The target was a DJ-1/PfpI family protein from Enterobacterales, possibly just one domain of it: MKKVILFLCQGLEEYEASVFTDTIGWTTTYGLEPIELVTVGLRQKVKCAWNFTIEPEYQLHEIDDDGFDAIAIPGGMSRAGFMKMHLMSAF

The starting binder was a 116-residue nanobody (VHH): QVQLQESGGGLVQAGGSLRLSCVASGRTDDTDVHVWFRQAPGKERKFVAAILEGITLYAESVKGRFTISRDNAKNTVHLQMNSLKPEDTAVYYCHSFDIEGEDSYWGKGTQVTVSS

Backbone model:
């Protein structure tokens, strides 16, 4: 089973994260090959670029598993400026 | 400003090993992501390996042969390349970015050539 880490960083654009959650969720719901999604943050509550506040499942320091097949980092807006989206995939 | 400098490339026979290093000058953070990319002549730049703290990710083509690591004290990222194949011939680039920032940096690259 493929395993994907999704970083939920302060200031992320909500739709950039939802692309991964929706795509993976529908893949599982329609009986395609299931993908495990793990959400990770640098803090317990993350204020997104617009009006959402969300809670990652884990903090980065709680992750000690190296079995991930992809890393996705949604982009957005931080106080330091624009953050680019990053996707790194073994596959 | 961060500057990245790769070293350790060279010519090696198939089956051999090389160890690449990427030294960052300037400030880095534990939340920086460090990535190795490679680019063969006439090809697009391709992902090789990434490290963020203790999390590592490898391209399938190098998994089990390459190991990425970070030396906490020296702002240095390594790529240990074992069981090298001619298909690994490329310029290897070090890349770094802050997970919550807009700054990203590229090194100038180091040539790896694997002869059969």

The site centered on hydrophobic strand residues of the target, including Phe7, Ile71, Ile73 and Met88, with helical Leu60 and loop residues such as Cys9, Leu42, Arg43 and Phe82 around them. The nanobody met it mainly through CDR2 and CDR3, with help from CDR1 and the framework. Numbering is sequential along each chain and follows no antibody scheme.

All structures and binding effects described here were computed, and none was measured. Each candidate was compared with the parent sequence, meaning the best design up to that point.

## Candidate 1: I99Q

I99Q underperformed badly in silico. In the parent sequence, Ile99 of CDR3 rested against the target's Phe7, Cys9 and Ile73, whereas the glutamine variant could not be placed reliably. Burying a polar amide among these nonpolar side chains probably cost its hydrogen bonds to water and offered little in return.

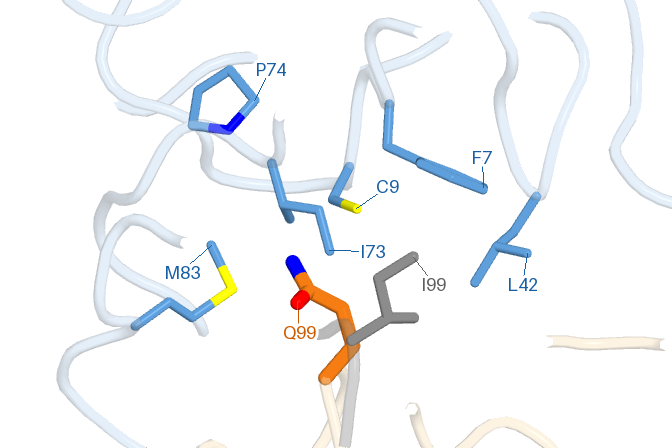
I99Q laid onto the parent's pose near target Phe7, Cys9 and Ile73, with the old side chain gray, the new one orange and target residues blue. Only one of the repeated predictions is pictured each time, with dashes for its possible hydrogen bonds; the description keeps to bonds found in a majority of the models.

## Candidate 2: A50L and E100R

With A50L and E100R, predicted binding was sharply reduced. Ala50 in CDR2 had only grazed the target's Met88. Glu100 in CDR3 had lain against target Cys9 and Leu42, hydrogen-bonded to the Gln10 backbone and formed a salt bridge with Arg43. No dependable binding mode emerged. Putting a positive charge opposite Arg43 was a plausible cause, although the larger residue at 50 may have contributed.

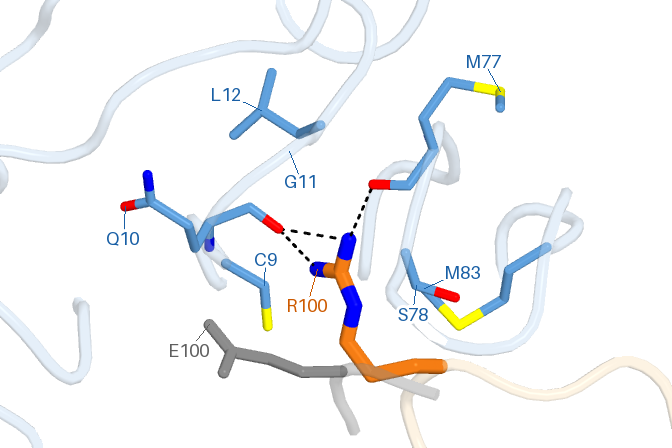
E100R with target Cys9, Gln10, Leu12 and Met83.

## Candidate 3: F97E and G101N

The CDR3 changes F97E and G101N were predicted to weaken binding greatly. Phe97 had covered the target's Ile73 and His86, while Gly101 had brushed Phe82 and Met83. The new complex was too uncertain to interpret. A carboxylate seemed ill suited to lie on Ile73, but its effect could not be separated from the loss of glycine's flexibility.

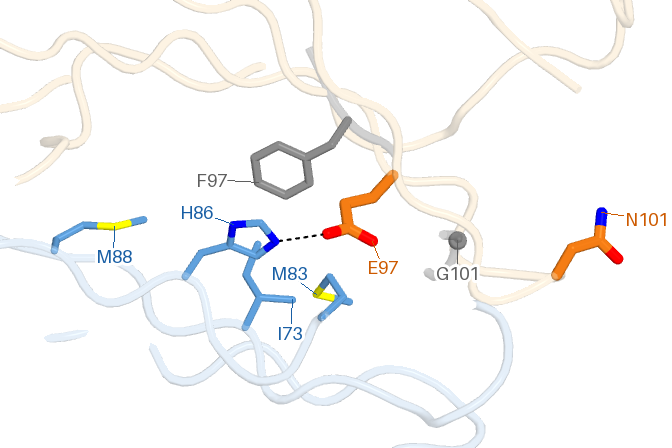
F97E and G101N with target Ile73, Met83, His86 and Met88.

## Candidate 4: G101R and E102Y

Combining G101R with E102Y reduced predicted binding. The binder's Gly101 and Glu102 had sat beside the target loop running from Gly81 to Met83, with Glu102 against Gly81 and Phe82. The variant had no trustworthy pose, so the idea that these bulky replacements crowded the loop remained a guess.

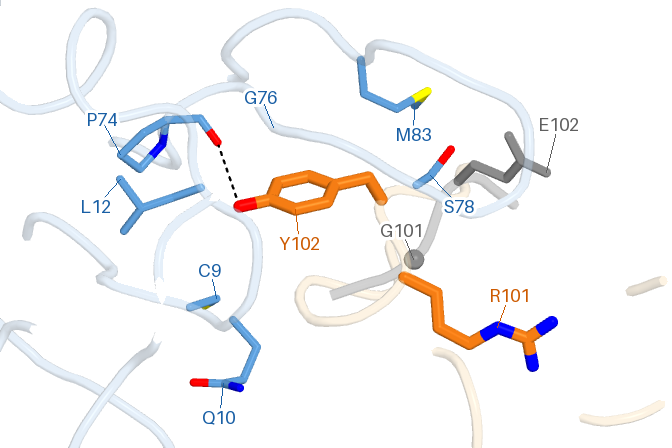
G101R and E102Y with target Gln10, Leu12, Ser78 and Met83.

## Candidate 5: L57N and E100Y

L57N plus E100Y fell far short of the parent sequence in silico. Leu57 in CDR2 had lain across the target's Asp69, Ala70, Ile71 and Met88, and asparagine offered much less nonpolar surface. Tyrosine at 100 lacked the charge that had paired with target Arg43. Either loss might explain why no convincing complex was found.

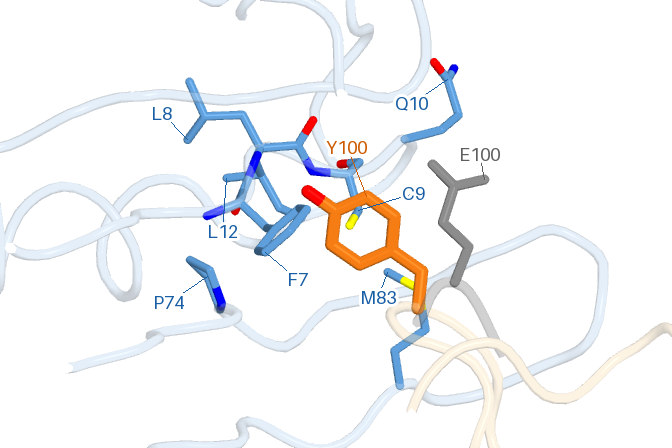
E100Y laid onto the parent's pose near target Phe7, Cys9, Gln10 and Met83.

## Candidate 6: A50I and L52F

Predicted binding dropped steeply with A50I and L52F, both in CDR2. Leu52 had been seated against the target's Phe7 and Leu60, and Ala50 lay just within reach of Met88. Both replacements were hydrophobic, yet the binder's position became uncertain, suggesting that the added bulk did not fit at one or both sites.

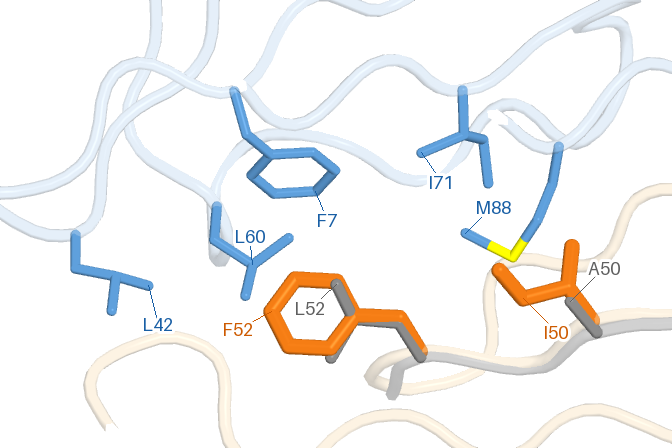
A50I and L52F laid onto the parent's pose near target Phe7, Leu60, Ile71 and Met88.

## Candidate 7: Y58W and F97L

The candidate carrying Y58W and F97L underperformed by a wide margin in silico. Tyr58 in CDR2 had made only a glancing contact with the target's Ala90, while Phe97 had engaged Ile73 and His86. No reliable placement resulted. Leucine may have been a poor substitute for the flat ring, or tryptophan may have disturbed CDR2.

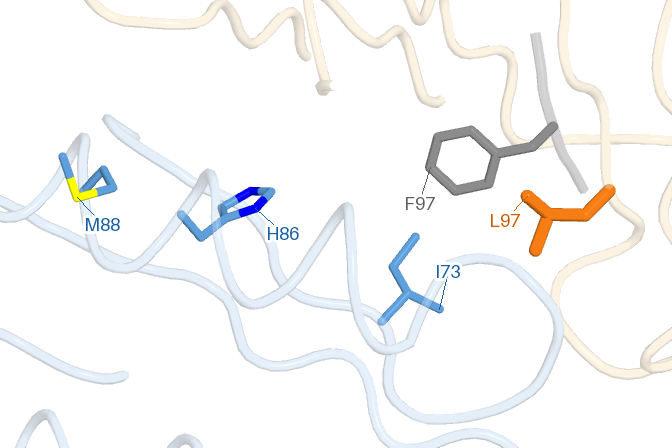
F97L with target Ile73, His86 and Met88.

## Candidate 8: L52E and F97Y

L52E together with F97Y was predicted to weaken binding severely. The first put a charge where leucine had met the target's Phe7 and Leu60, and the second added a hydroxyl to the ring facing Ile73 and His86. Both made nonpolar contacts more polar, a likely liability, but without a credible pose neither could be singled out.

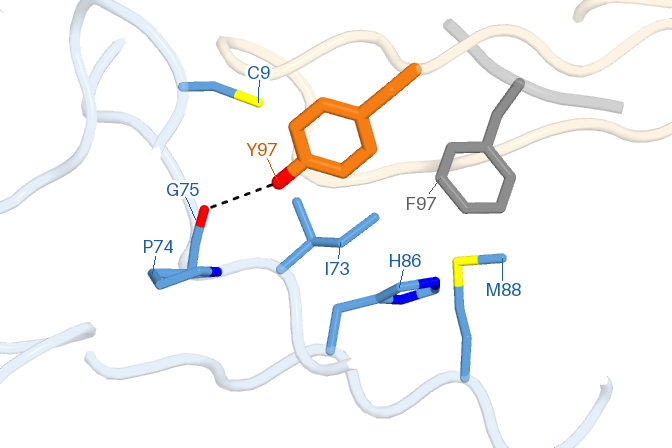
F97Y with target Ile73, Pro74, His86 and Met88.

## Candidate 9: I99F

I99F alone reduced predicted binding, though less drastically than I99Q had. The contacts with target Phe7, Cys9 and Ile73 gave way to an uncertain binding mode. Read together, the two results suggested that this spot preferred a nonpolar side chain, and one more compact than an aromatic ring.

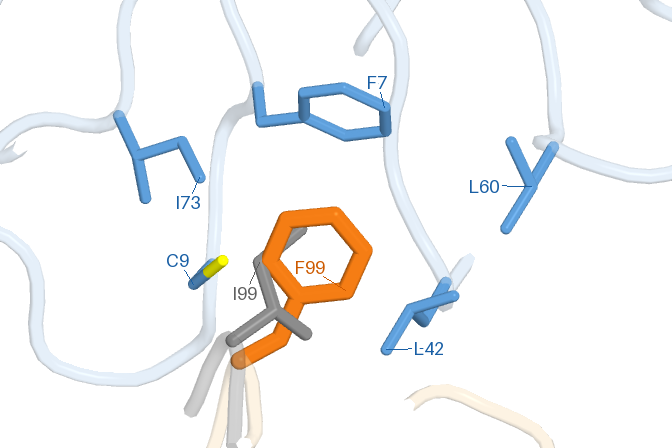
I99F with target Phe7, Cys9, Leu42 and Ile73.

## Candidate 10: L52V

The single change L52V underperformed in silico, and its complex could not be modelled with confidence. Valine is shorter than leucine and branches closer to the backbone, so it may have failed to fill the space against the target's Phe7 and Leu60.

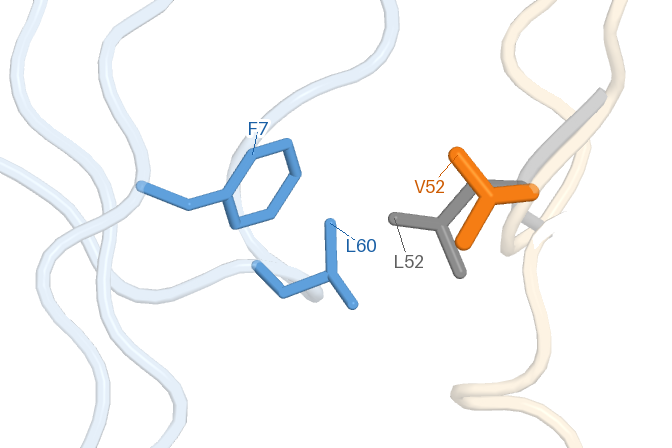
L52V laid onto the parent's pose beside target Phe7 and Leu60.

## Candidate 11: G54R

G54R was predicted to strengthen binding. Gly54 in CDR2 had no consistent contact with the target, but arginine hydrogen-bonded to the backbone of target His61 and Ile63 and formed a salt bridge with Asp64. Its long side chain and positive guanidinium group appeared well matched to backbone carbonyls beside an acid. The binder's Ile55 also gained contact with target Ile5, while Thr31 left Leu42. This candidate became the parent sequence.

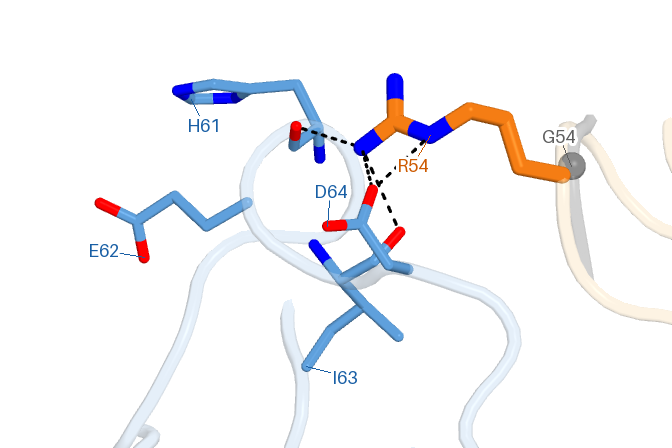
G54R with target His61, Glu62, Ile63 and Asp64.

## Candidate 12: L52H

Under L52H, predicted binding was greatly reduced. Leucine's fit against the target's Phe7 and Leu60 was replaced by no well-defined arrangement. A polar ring presumably suited those neighbors poorly, and with the earlier variants this pointed to a need for both leucine's shape and its hydrophobicity.

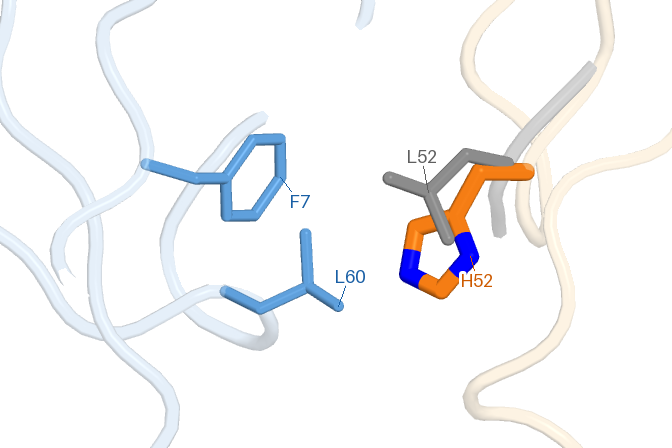
L52H laid onto the parent's pose beside target Phe7 and Leu60.

## Candidate 13: T56K and E102L

T56K and E102L left predicted binding essentially unchanged. Thr56 in CDR2 had hydrogen-bonded to the target's Asp65, whereas lysine merely skimmed Asp66. Leu102 gave up glutamate's hydrogen bond to the target Phe82 backbone but spread over Ala80, Gly81, Phe82 and Met83, and the binder's Ile99 reached Leu42. Extra packing may have offset the lost hydrogen bonds. Neither change was kept.

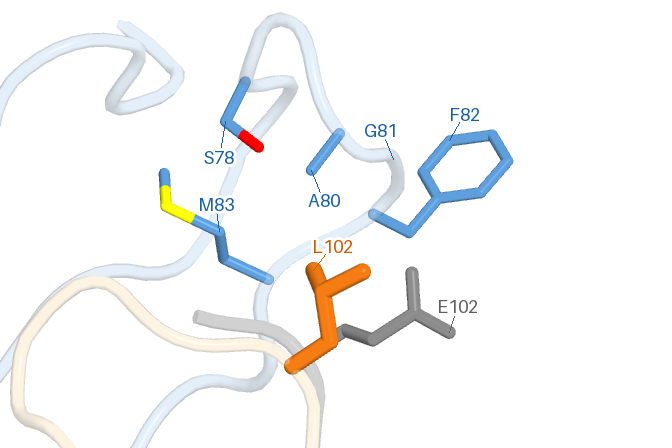
E102L with target Ala80, Gly81, Phe82 and Met83.

## Candidate 14: L57I and S104E

L57I with S104E outperformed the parent sequence in silico. Ile57 retained leucine's contacts with target Asp69, Ala70 and Ile71 and added Phe68 and Ser89. It let go of Met88, against which the binder's Ala50 now settled. In CDR3, Ser104 had made no lasting contact, but glutamate formed a salt bridge with target Lys84. Better shape matching, the new charge pair or both could have been responsible, and both changes were carried forward.

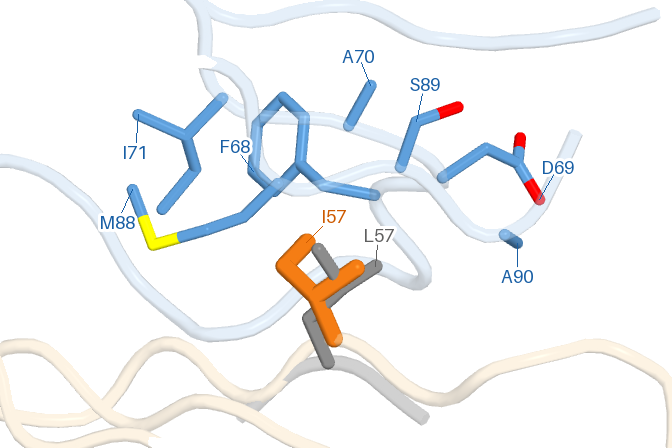
L57I with target Phe68, Asp69, Ala70, Ile71, Met88 and Ser89.

## Candidate 15: T28I and G101T

The pair T28I and G101T was predicted to weaken binding. Position 28 in CDR1 had no sustained target contact either way. Thr101 only brushed the target's Ser78, where glycine had brushed Phe82 and Met83. Nearby, binder Glu100 and Glu102 lost their hydrogen bonds to the backbone of target Gln10 and Phe82, and Glu104 lost Lys84. That pattern suggested a CDR3 shifted by the loss of glycine, though G101T was not tested alone.

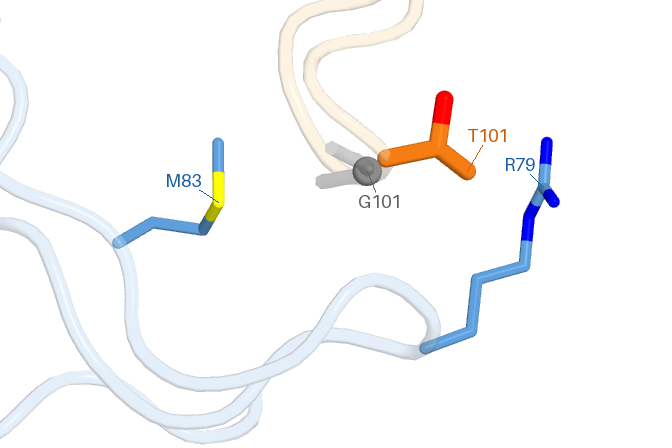
G101T with target Arg79 and Met83.

## Candidate 16: Y58V and E102Q

Predicted binding improved with Y58V and E102Q. Val58, like tyrosine, scarcely reached the target's Ala90, although the binder's neighboring Ile57 now rested on it. Gln102 lay against target Gly81 and no longer packed on Phe82 or hydrogen-bonded to its backbone. These contacts did not clearly explain the gain, and neither change could be credited separately. Both entered the parent sequence.

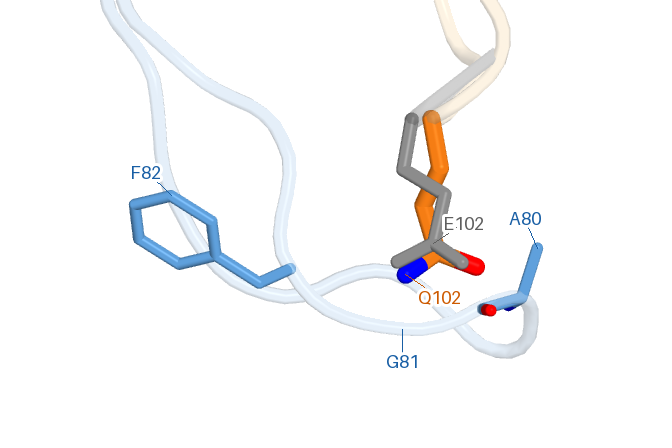
E102Q with target Ala80, Gly81 and Phe82.

## Candidate 17: T56N and I99V

T56N and I99V together underperformed in silico. Asn56 lost threonine's hydrogen bond to the target's Asp65 and only grazed Phe68. Val99 kept Phe7 and Ile73 and added Cys9, while binder Thr31 and Arg54 gained packing with target Leu42 and Asp64, respectively. The cause was unclear: the missing hydrogen bond may have mattered, but T56K had shed it without a net penalty, and valine may have filled its space less completely.

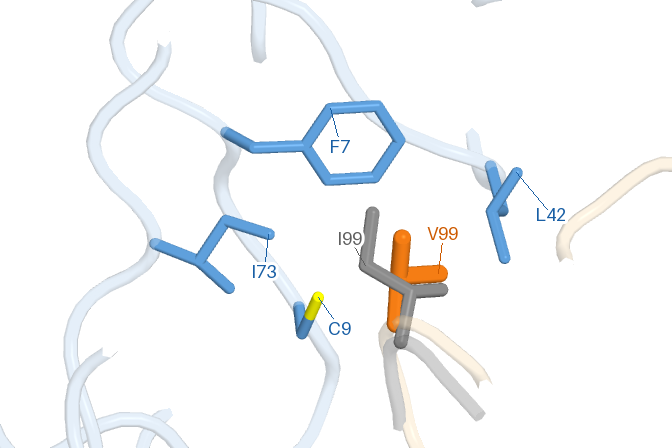
I99V with target Phe7, Cys9, Leu42 and Ile73.

## Candidate 18: A50F and I57T

With A50F and I57T, predicted binding declined. Phe50 reached beyond the target's Met88 to Phe7 and Ile71. Thr57 hydrogen-bonded to the target Phe68 backbone and still touched Phe68 and Ile71, but lost Asp69, Ala70, Ser89 and Ala90. Despite some new packing elsewhere, binder Val33 left Met88, Leu52 left Ile71, and Arg54 lost its bond to the His61 backbone. The ring may have displaced its neighbors while threonine covered too little surface.

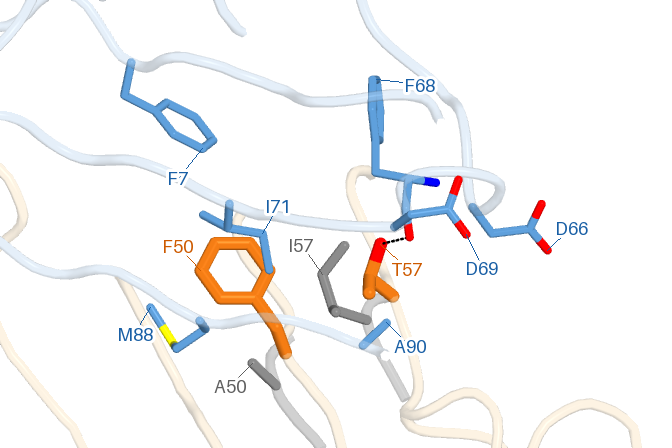
A50F and I57T with target Phe7, Phe68, Asp69, Ile71 and Met88.

## Candidate 19: E100I and E104F

E100I plus E104F was predicted to weaken binding substantially. Ile100 kept only the target's Leu42, giving up Cys9, the Gln10 hydrogen bond and the Arg43 salt bridge. Phe104 traded the Lys84 salt bridge for faint contact with target Met83 and His86. Binder Ile57 also lost Phe68 and Ser89, and framework Lys63 lost a salt bridge with target Asp69. Scattered new packing, including binder Gln102 on Met83, apparently could not replace the charge pairs.

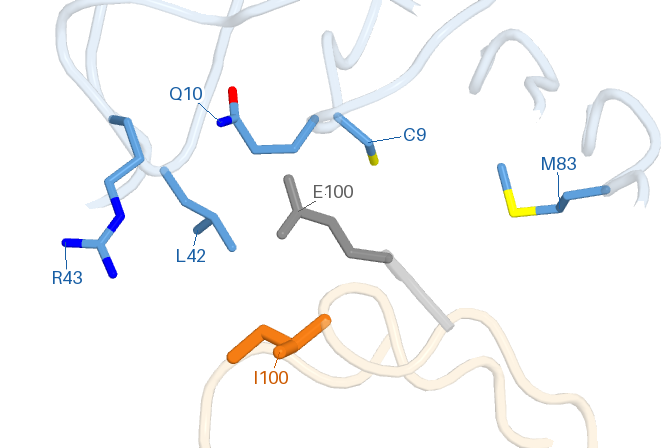
E100I with target Cys9, Gln10, Leu42 and Arg43.

## The best design and what the target wanted

Candidate 16 was the best overall. Carrying G54R, L57I, Y58V, E102Q and S104E, it far outperformed the starting nanobody in silico and had a confidently predicted interface.

Its sequence was: QVQLQESGGGLVQAGGSLRLSCVASGRTDDTDVHVWFRQAPGKERKFVAAILERITIVAESVKGRFTISRDNAKNTVHLQMNSLKPEDTAVYYCHSFDIEGQDEYWGKGTQVTVSS

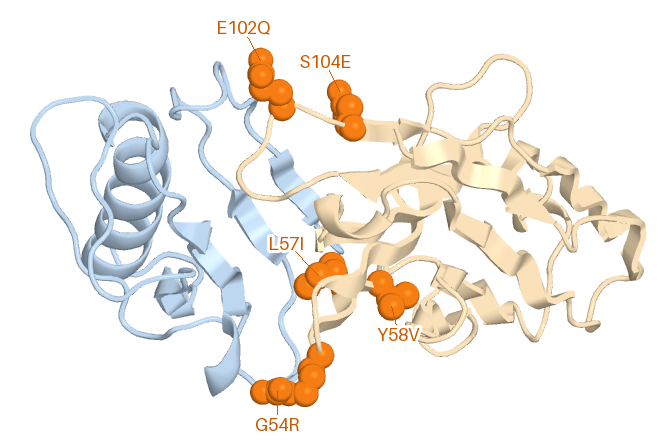
The whole final complex, with the target pale blue, the binder pale orange and side chains that differ from the start as orange spheres.

The predictions favored a closely fitted hydrophobic center. The binder's Leu52 lay on target Phe7, Leu60 and Ile71, Ile99 on Phe7 and Ile73, Phe97 on Ile73, His86 and Met88, and Ile57 along Phe68 to Ile71 and against Ser89 and Ala90. Binder Val33, Phe47 and Ala50 surrounded Met88. The evidence was firmest at 52 and 99, where single changes to a more polar or differently sized residue reduced predicted binding.

Around that center, they favored complementary charges and hydrogen bonds: binder Arg54 with target Asp64 and the nearby backbone, Glu100 with Arg43 and the Gln10 backbone, and Glu104 with Lys84. Of these, only Arg54 was supported by a change made alone. Binder Thr56, Lys63 and Glu60 added links to target Asp65, Asp69 and the Ala90 backbone, respectively, while position 102 accepted glutamate, leucine or glutamine.

The predictions argued against putting polar groups into the center or assuming that a bigger hydrophobic residue would fit better. More tentatively, because those changes always came in pairs, they also argued against enlarging the binder's Ala50 or Gly101, replacing Phe97, or removing the acid at 100.